Side-chain substitutions in a nanobody against a DUF1330 protein

The target was a DUF1330 domain-containing protein from Cyanobacteriota.

Target sequence: MTQPAFLFVRARVLDPKQFALYVRGVGPLTAKYGGHYRVLGGTQTVLEGDWTEDWRIVISEWPSREAALTFWNSSEYVELKKLREGAAEATVLLLDGQASIELDRA

Starting nanobody, numbered sequentially like the target: QVQLVESGGGLVQAGGSLRLSCVVSGSSYFILNGGWYRQAPGKQRELVAAITDEGRTNYVDSVKGRFTISKDNAKKTVYLQMNSLKPEDTADYFCNLEILNFGLLDVWGQGTQVTVSS

Backbone model:
């Protein structure tokens, strides 16, 4: 069974108007390549540890590691990413996931 | 979840003023485009005022010179200042915003009633 993968993003916006140009394109492009957003910079509640409110989390789910990399390396995304240069600080990780399975029930 | 909270409606005499506010709930949202719409009983919803990302404003003819739309991203709020109110301004007023976080959202408020008595 192909395991899902996730693009995990920690980001903060420096220039909202410029960043909006990137955002207008990245949603449709993510969908085109089979990605689905699961977390999109929404409300964060710190339950333990230090975390500054400047940073927001974006998580997209992909059907496979290969699908996420195909999106990431596409000429469309490479060009689109230029629109966020200087407009946001971002750290992006590609994470392997676990296929949805029914876990043991006691 | 993003919600818009409208306030400032109510009952006012003709010639009076009200200021409607539309506040975006949640952190890290940036307002790009905003608008106020209204719907009187038995009528279709109509645009009243709009403000663009660049700050350009547009108004329906019946409110020009009386209403002013403004935007304050620091407070995550869009305002509609309504002066020289007339009975025909009576309607439910709805805020519609295009907002940015890490996606673009088109969000509507639940509405606030404005009633102008003669």

All structures and binding outcomes here are computational predictions, untested by experiment.

The first variant combined S27K in the nanobody's CDR1 with L100D in CDR3. S27 had only grazed target R56, while L100 lay against the helical target residues P16, F19, A20 and V23. Predicted affinity was far lower, and the starting design remained the parent. No reliable binding pose emerged. Burying aspartate against a nonpolar surface was probably costly, although lysine near R56 could also have been repelled.

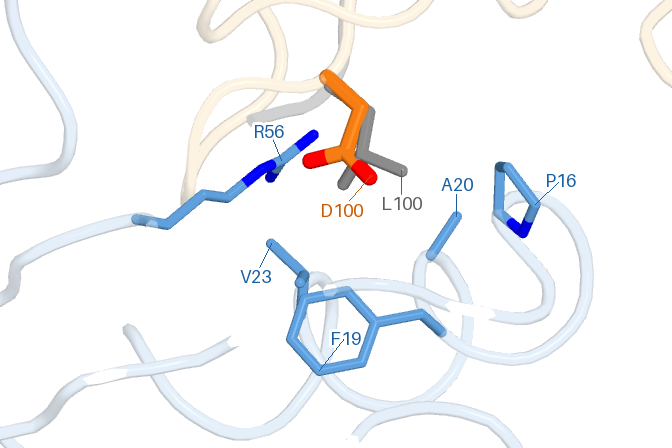
L100D beside target P16, F19, A20 and V23, with the old side chain gray, the new one orange and target residues blue. Only one of the repeated predictions is pictured each time, with dashes for its possible hydrogen bonds; the discussion ignores those that don't recur across predictions.

Next came N33Y in CDR1 and N101M in CDR3. N33 had brushed target R24, and N101 hydrogen-bonded to the backbone of G41, in a target loop. The pair was predicted to be damaging and was dropped. The complex could not be modelled with confidence. Methionine cannot reproduce the amide's hydrogen bond, but tyrosine's bulk may also have mattered.

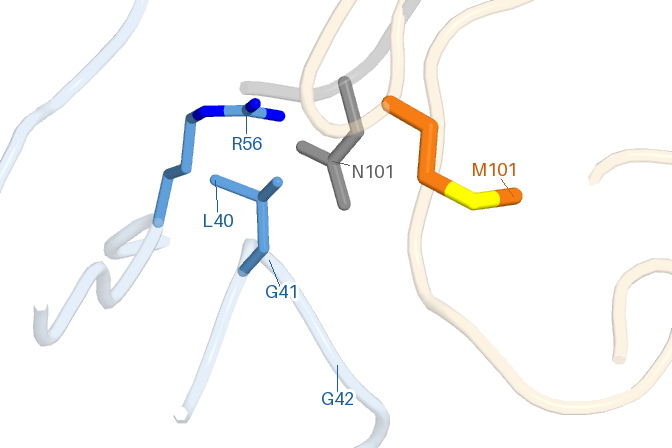
N101M near target L40, G41 and R56.

S28D in CDR1 was paired with F102L in CDR3. S28 had hydrogen-bonded to target R56, and F102 occupied a pocket formed by target A11, V13, F19, L40, G41, R56 and V58. This variant was a better predicted binder and became the parent. D28 formed a salt bridge with R56, while L102 stayed in the pocket, reaching I57 but giving up V13 and L40. Nanobody D53 lost contact with target K17. The charge pairing plausibly outweighed these losses.

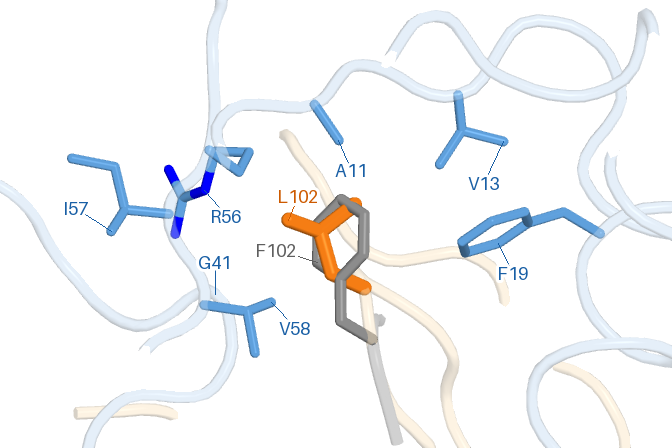
F102L among target A11, V13, F19, R56 and V58.

L100V and L104I altered two CDR3 leucines, the first resting on target P16, F19, A20 and V23, the second on V23 and R24. Together they were expected to enhance affinity, and both were kept. V100 retained only A20, which I104 now reached alongside V23 and R24. Shrinking the contact at 100 hardly explains a gain, though beta-branched side chains may have steadied the loop.

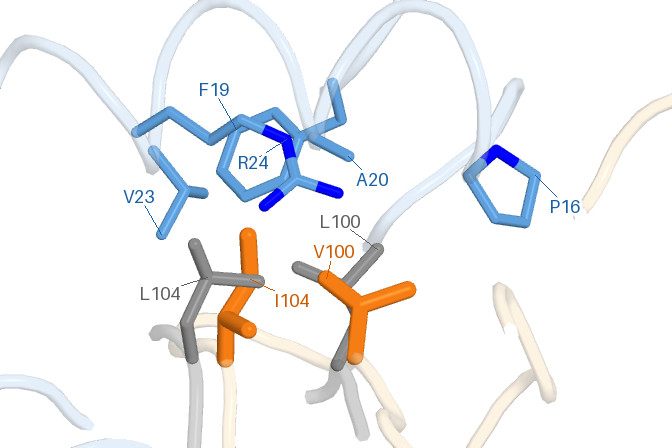
L100V and L104I against target F19, A20, V23 and R24.

E98F and L102N both fell in CDR3. E98 had formed a salt bridge with target R24, and L102 sat in the pocket. The variant ranked far worse and was discarded. It had no dependable pose, and either substitution could have been responsible: one removed the charge facing R24, and the other offered a polar amide to a largely hydrophobic site.

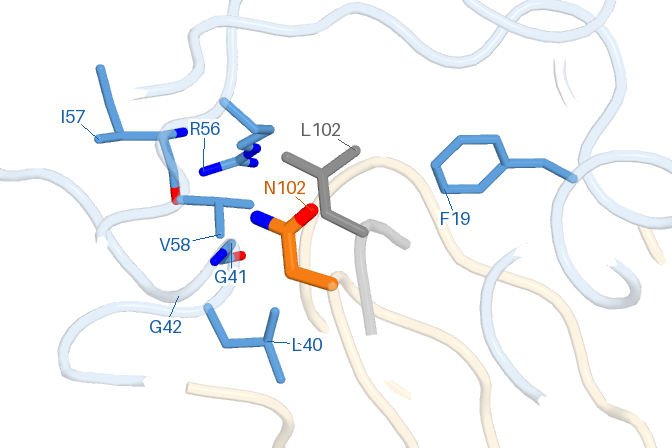
L102N near target F19, L40, R56 and V58, with the variant superimposed on the parent's pose.

L102A was then combined with I104L. In the parent, L102 touched target A11, F19, G41, R56 and V58, and I104 touched A20, V23 and R24. A large reduction in affinity was predicted, so the parent stood. A102 reached only R56, L104 lost A20, and nanobody N101 traded its packing against G41 for R56. The mostly vacant pocket was the likelier cause, since leucine at 104 had served in earlier parents.

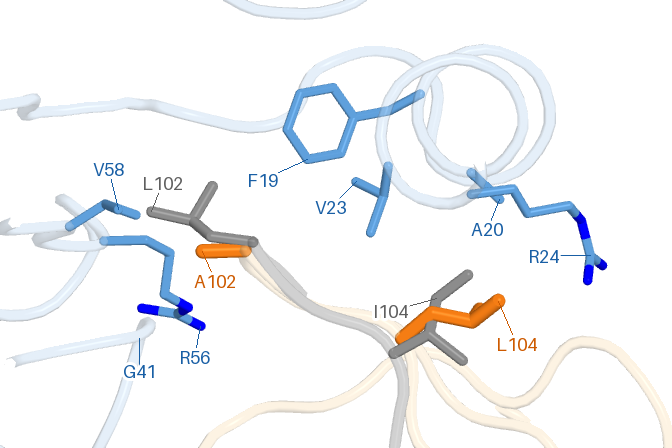
L102A and I104L with target F19, V23, R24, R56 and V58.

L102F restored the original pocket residue, and G103R added a side chain where glycine had skimmed target V23 and L40. The combination was predicted to be advantageous and was carried forward. F102 regained V13 and L40, R103 lay against L40, and V100 picked up V23. Meanwhile N101 lost its contacts with G41, and I104 left A20. Better coverage around L40, from the ring or arginine's aliphatic stem, may have helped, and the N101 hydrogen bond appeared dispensable.

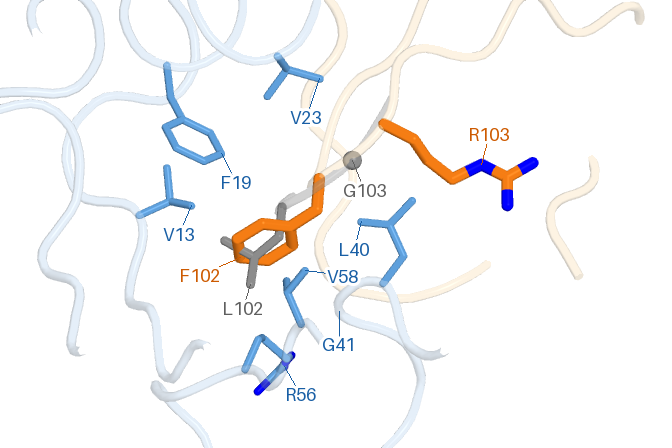
L102F and G103R with target V13, F19, V23, L40 and R56.

T52D, at a CDR2 position with no persistent target contact, accompanied a return from the pocket-filling phenylalanine to leucine, F102L. The pair was predicted to be tolerated, ranking about level with the parent, which was retained. D52 also made no lasting contact. L102 kept target A11, F19, R56 and V58, and V100 shifted from V23 to P16. Leucine thus seemed adequate in the pocket, suggesting that R103 had contributed to the preceding gain.

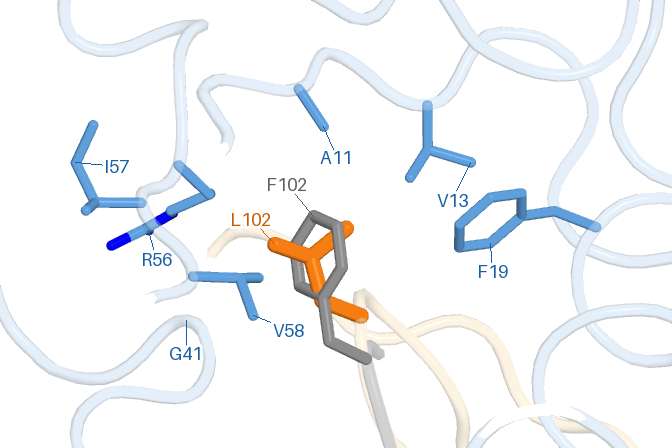
F102L in the pocket of target A11, F19, R56 and V58.

D53A in CDR2 came with V100Y. D53 had shared a backbone hydrogen bond with target K17, and V100 rested on A20 and V23. The result was a much poorer predicted binder and was set aside. A53 scarcely reached K17, and Y100 exchanged A20 for F19. Tyrosine may have been too bulky against the helix, though losing an acid near K17 could also have hurt.

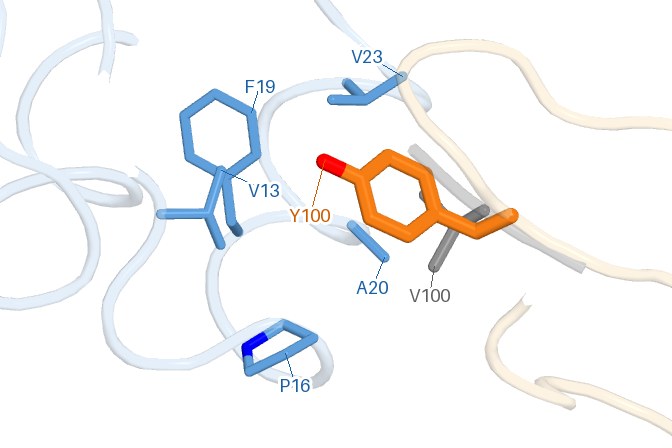
V100Y beside target F19, A20 and V23.

F30R and E98N replaced a CDR1 ring lying against target P16 and K17, and the glutamate paired with R24. They were expected to reduce affinity sharply, and neither was kept. The prediction settled on no trustworthy pose. Adding a positive charge and removing a negative one probably both suited this basic stretch of helix badly.

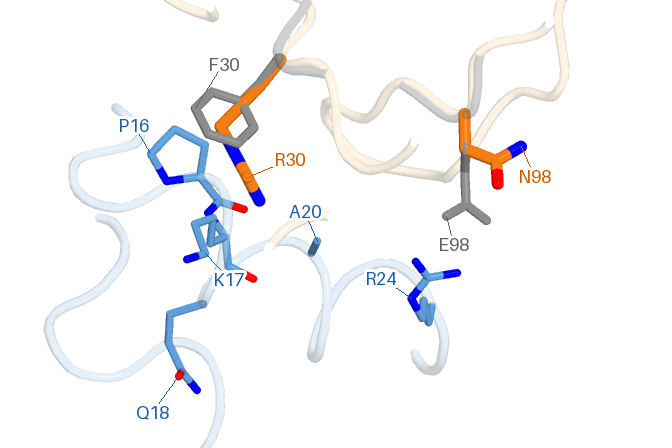
F30R and E98N near target P16, K17 and R24, with the variant overlaid on the parent's pose.

Within CDR1, F30W enlarged the ring touching target P16 and K17, and L32S replaced a leucine touching A20. This variant ranked worse, leaving the parent in place. W30 kept the same partners, and S32 hydrogen-bonded to R24 instead of covering A20, while I104 lost V23. The new hydrogen bond apparently did not repay the lost hydrophobic contact, although tryptophan's effect was not separated.

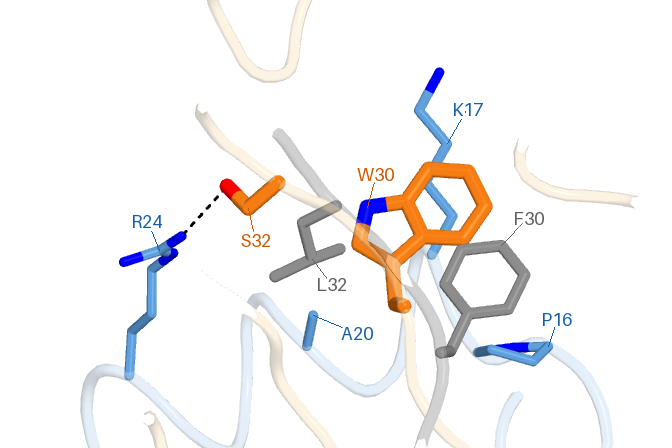
F30W and L32S with target P16, K17, A20 and R24.

V100Y appeared again, now with I104R. The old valine and isoleucine together covered target A20, V23 and R24. Predicted affinity fell steeply, and the variant was dropped. Its placement on the target was uncertain. Arginine at 104 would face a like charge in R24, and a second large loss involving Y100 added to the suspicion that it fitted poorly.

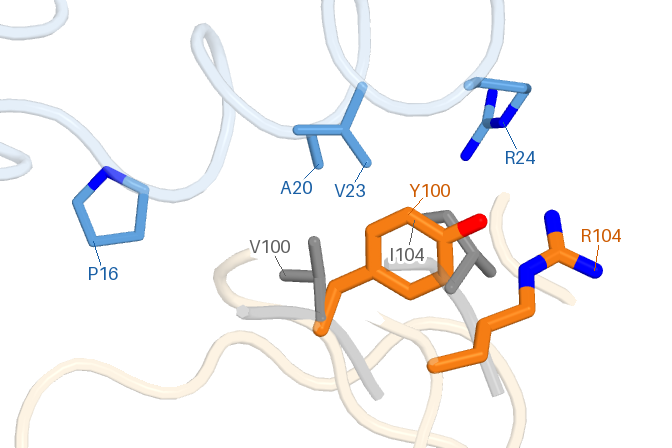
V100Y and I104R near target A20, V23 and R24.

L32F changed the leucine over target A20, and F102D changed the pocket residue. These substitutions were predicted to be severely damaging and were not retained. No convincing complex was obtained. Although R56 borders the pocket, the other walls are mostly nonpolar and would probably compensate poorly for stripping water from a carboxylate. The effect of F32 remained unresolved.

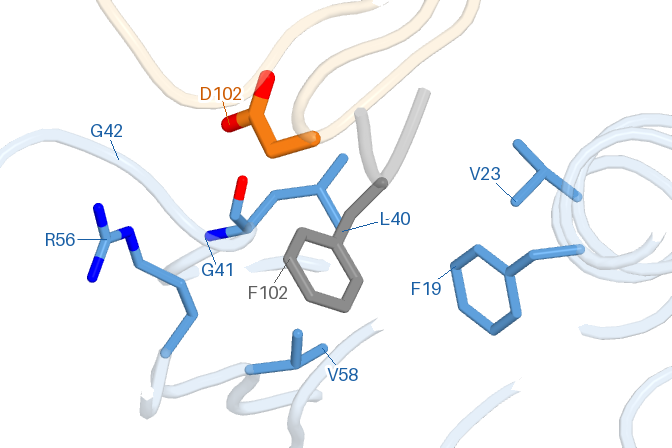
F102D near target F19, L40, R56 and V58, with the variant placed on the parent's pose.

N33Y, at the position just touching target R24, was next combined with F102W in the pocket. The variant ranked far below the parent and was discarded. Y33 made no consistent contact, and W102 reached R12 but lost L40 and V58. The indole may have been too large to seat as phenylalanine did, though Y33 had also been present in an earlier predicted loss.

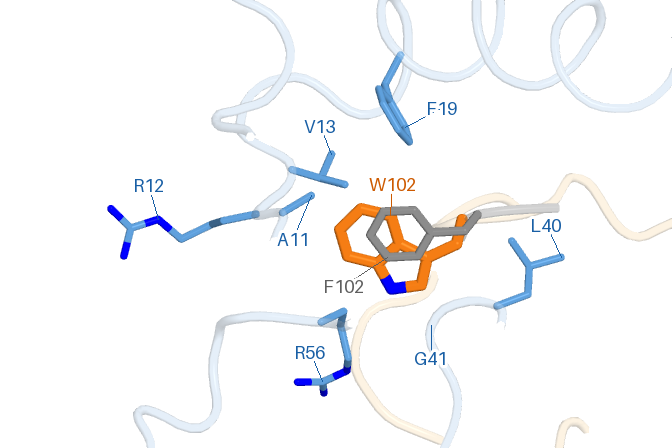
F102W among target A11, R12, V13, F19 and R56.

D28L and E98D altered the acids that formed salt bridges with target R56 and R24, respectively. Predicted affinity was much lower, so the parent was unchanged. L28 still touched R56 but could not pair with its charge, D98 had no stable partner, and F30 lost K17. Aspartate, one methylene shorter than glutamate, seemed unable to reach R24, so keeping the charge did not preserve the bridge.

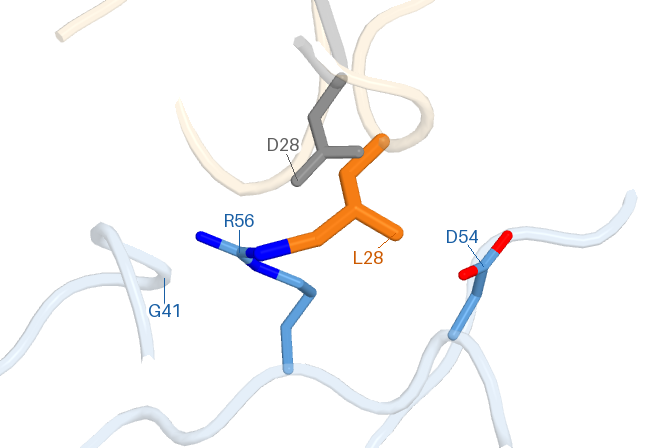
D28L near target G41 and R56.

D28N, at the salt bridge to target R56, was paired with F102L in the pocket. This was a poorer predicted binder and was not adopted. N28 made only glancing contact with R56, L102 lost V13 and L40, and V100 lost V23. Because F102L had been tolerated alongside T52D, the missing charge at 28 was the likelier cause, asparagine being nearly the same shape as aspartate.

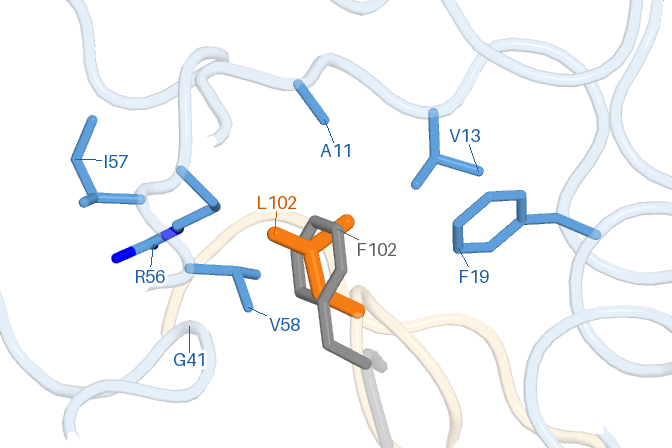
F102L with target A11, F19, G41, R56 and V58.

Y29W in CDR1 came with E54D in CDR2. Y29 had no sustained target contact, and E54 lightly touched target K17. The variant ranked better and became the parent. W29 likewise made no regular contact, and nanobody D54 remained marginal to K17, so the contacts did not explain the gain.

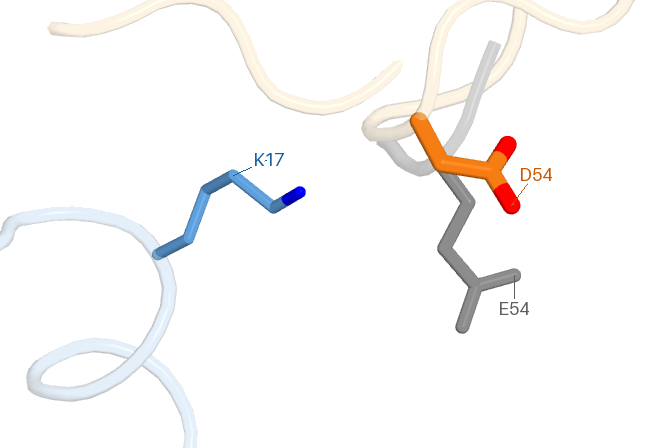
E54D near target K17.

D28A and I104M replaced the salt-bridge partner of target R56 and the isoleucine against V23 and R24. They were expected to reduce affinity greatly, and the parent was kept. The pose shifted: A28 lost R56, M104 only grazed A20 and V23, L32 left A20, and W29 moved against V13 and F19. Losing the charged anchor, perhaps along with isoleucine's fit, probably let the nanobody slide.

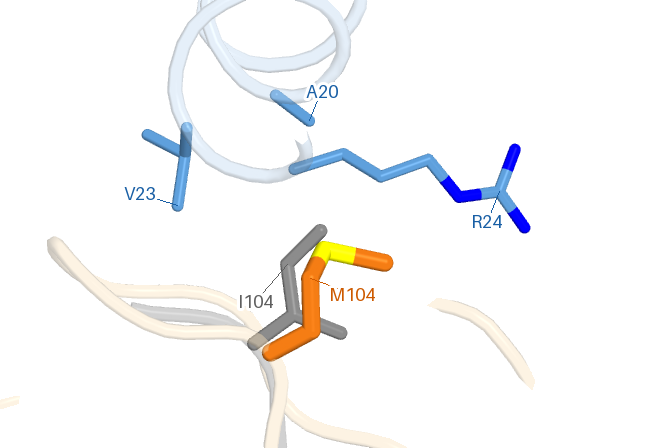
I104M beside target A20, V23 and R24.

The best design was therefore the parent established by Y29W and E54D, which also carried S28D, L100V, G103R and L104I. It ranked far better than the start, with a confidently predicted interface.

Final nanobody: QVQLVESGGGLVQAGGSLRLSCVVSGSDWFILNGGWYRQAPGKQRELVAAITDDGRTNYVDSVKGRFTISKDNAKKTVYLQMNSLKPEDTADYFCNLEIVNFRILDVWGQGTQVTVSS

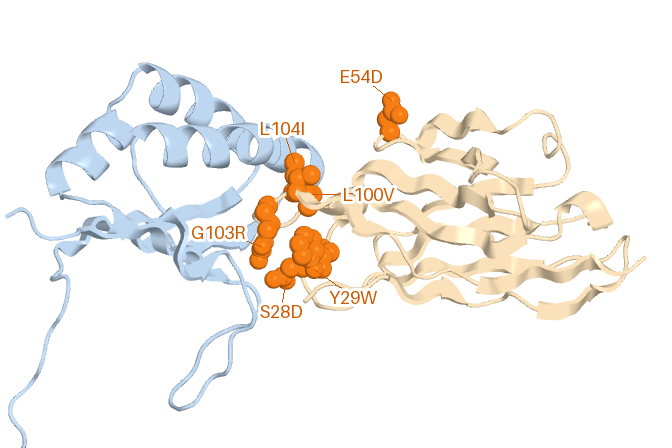
The final complex, with the target pale blue, the nanobody pale orange and side chains differing from the start as orange spheres.

Since substitutions always came in pairs, individual preferences are inferences. The predictions favored phenylalanine or leucine at nanobody position 102, in the target pocket around A11, F19, R56 and V58. They also favored acids that could reach the target's arginines: aspartate at 28 for R56 and the longer glutamate at 98 for R24. Along the target helix they favored hydrophobic side chains, with F30 against P16 and K17, L32 and V100 over A20, and I104 against V23 and R24. D53 near target K17 and R103 against L40 completed the interface.

The predictions argued against tiny, polar, charged or oversized residues at 102, aspartate or tyrosine at 100, and positive charges at 30 or 104 facing the basic helix. They likewise disfavored neutralizing either salt-bridging acid or shortening the one at 98.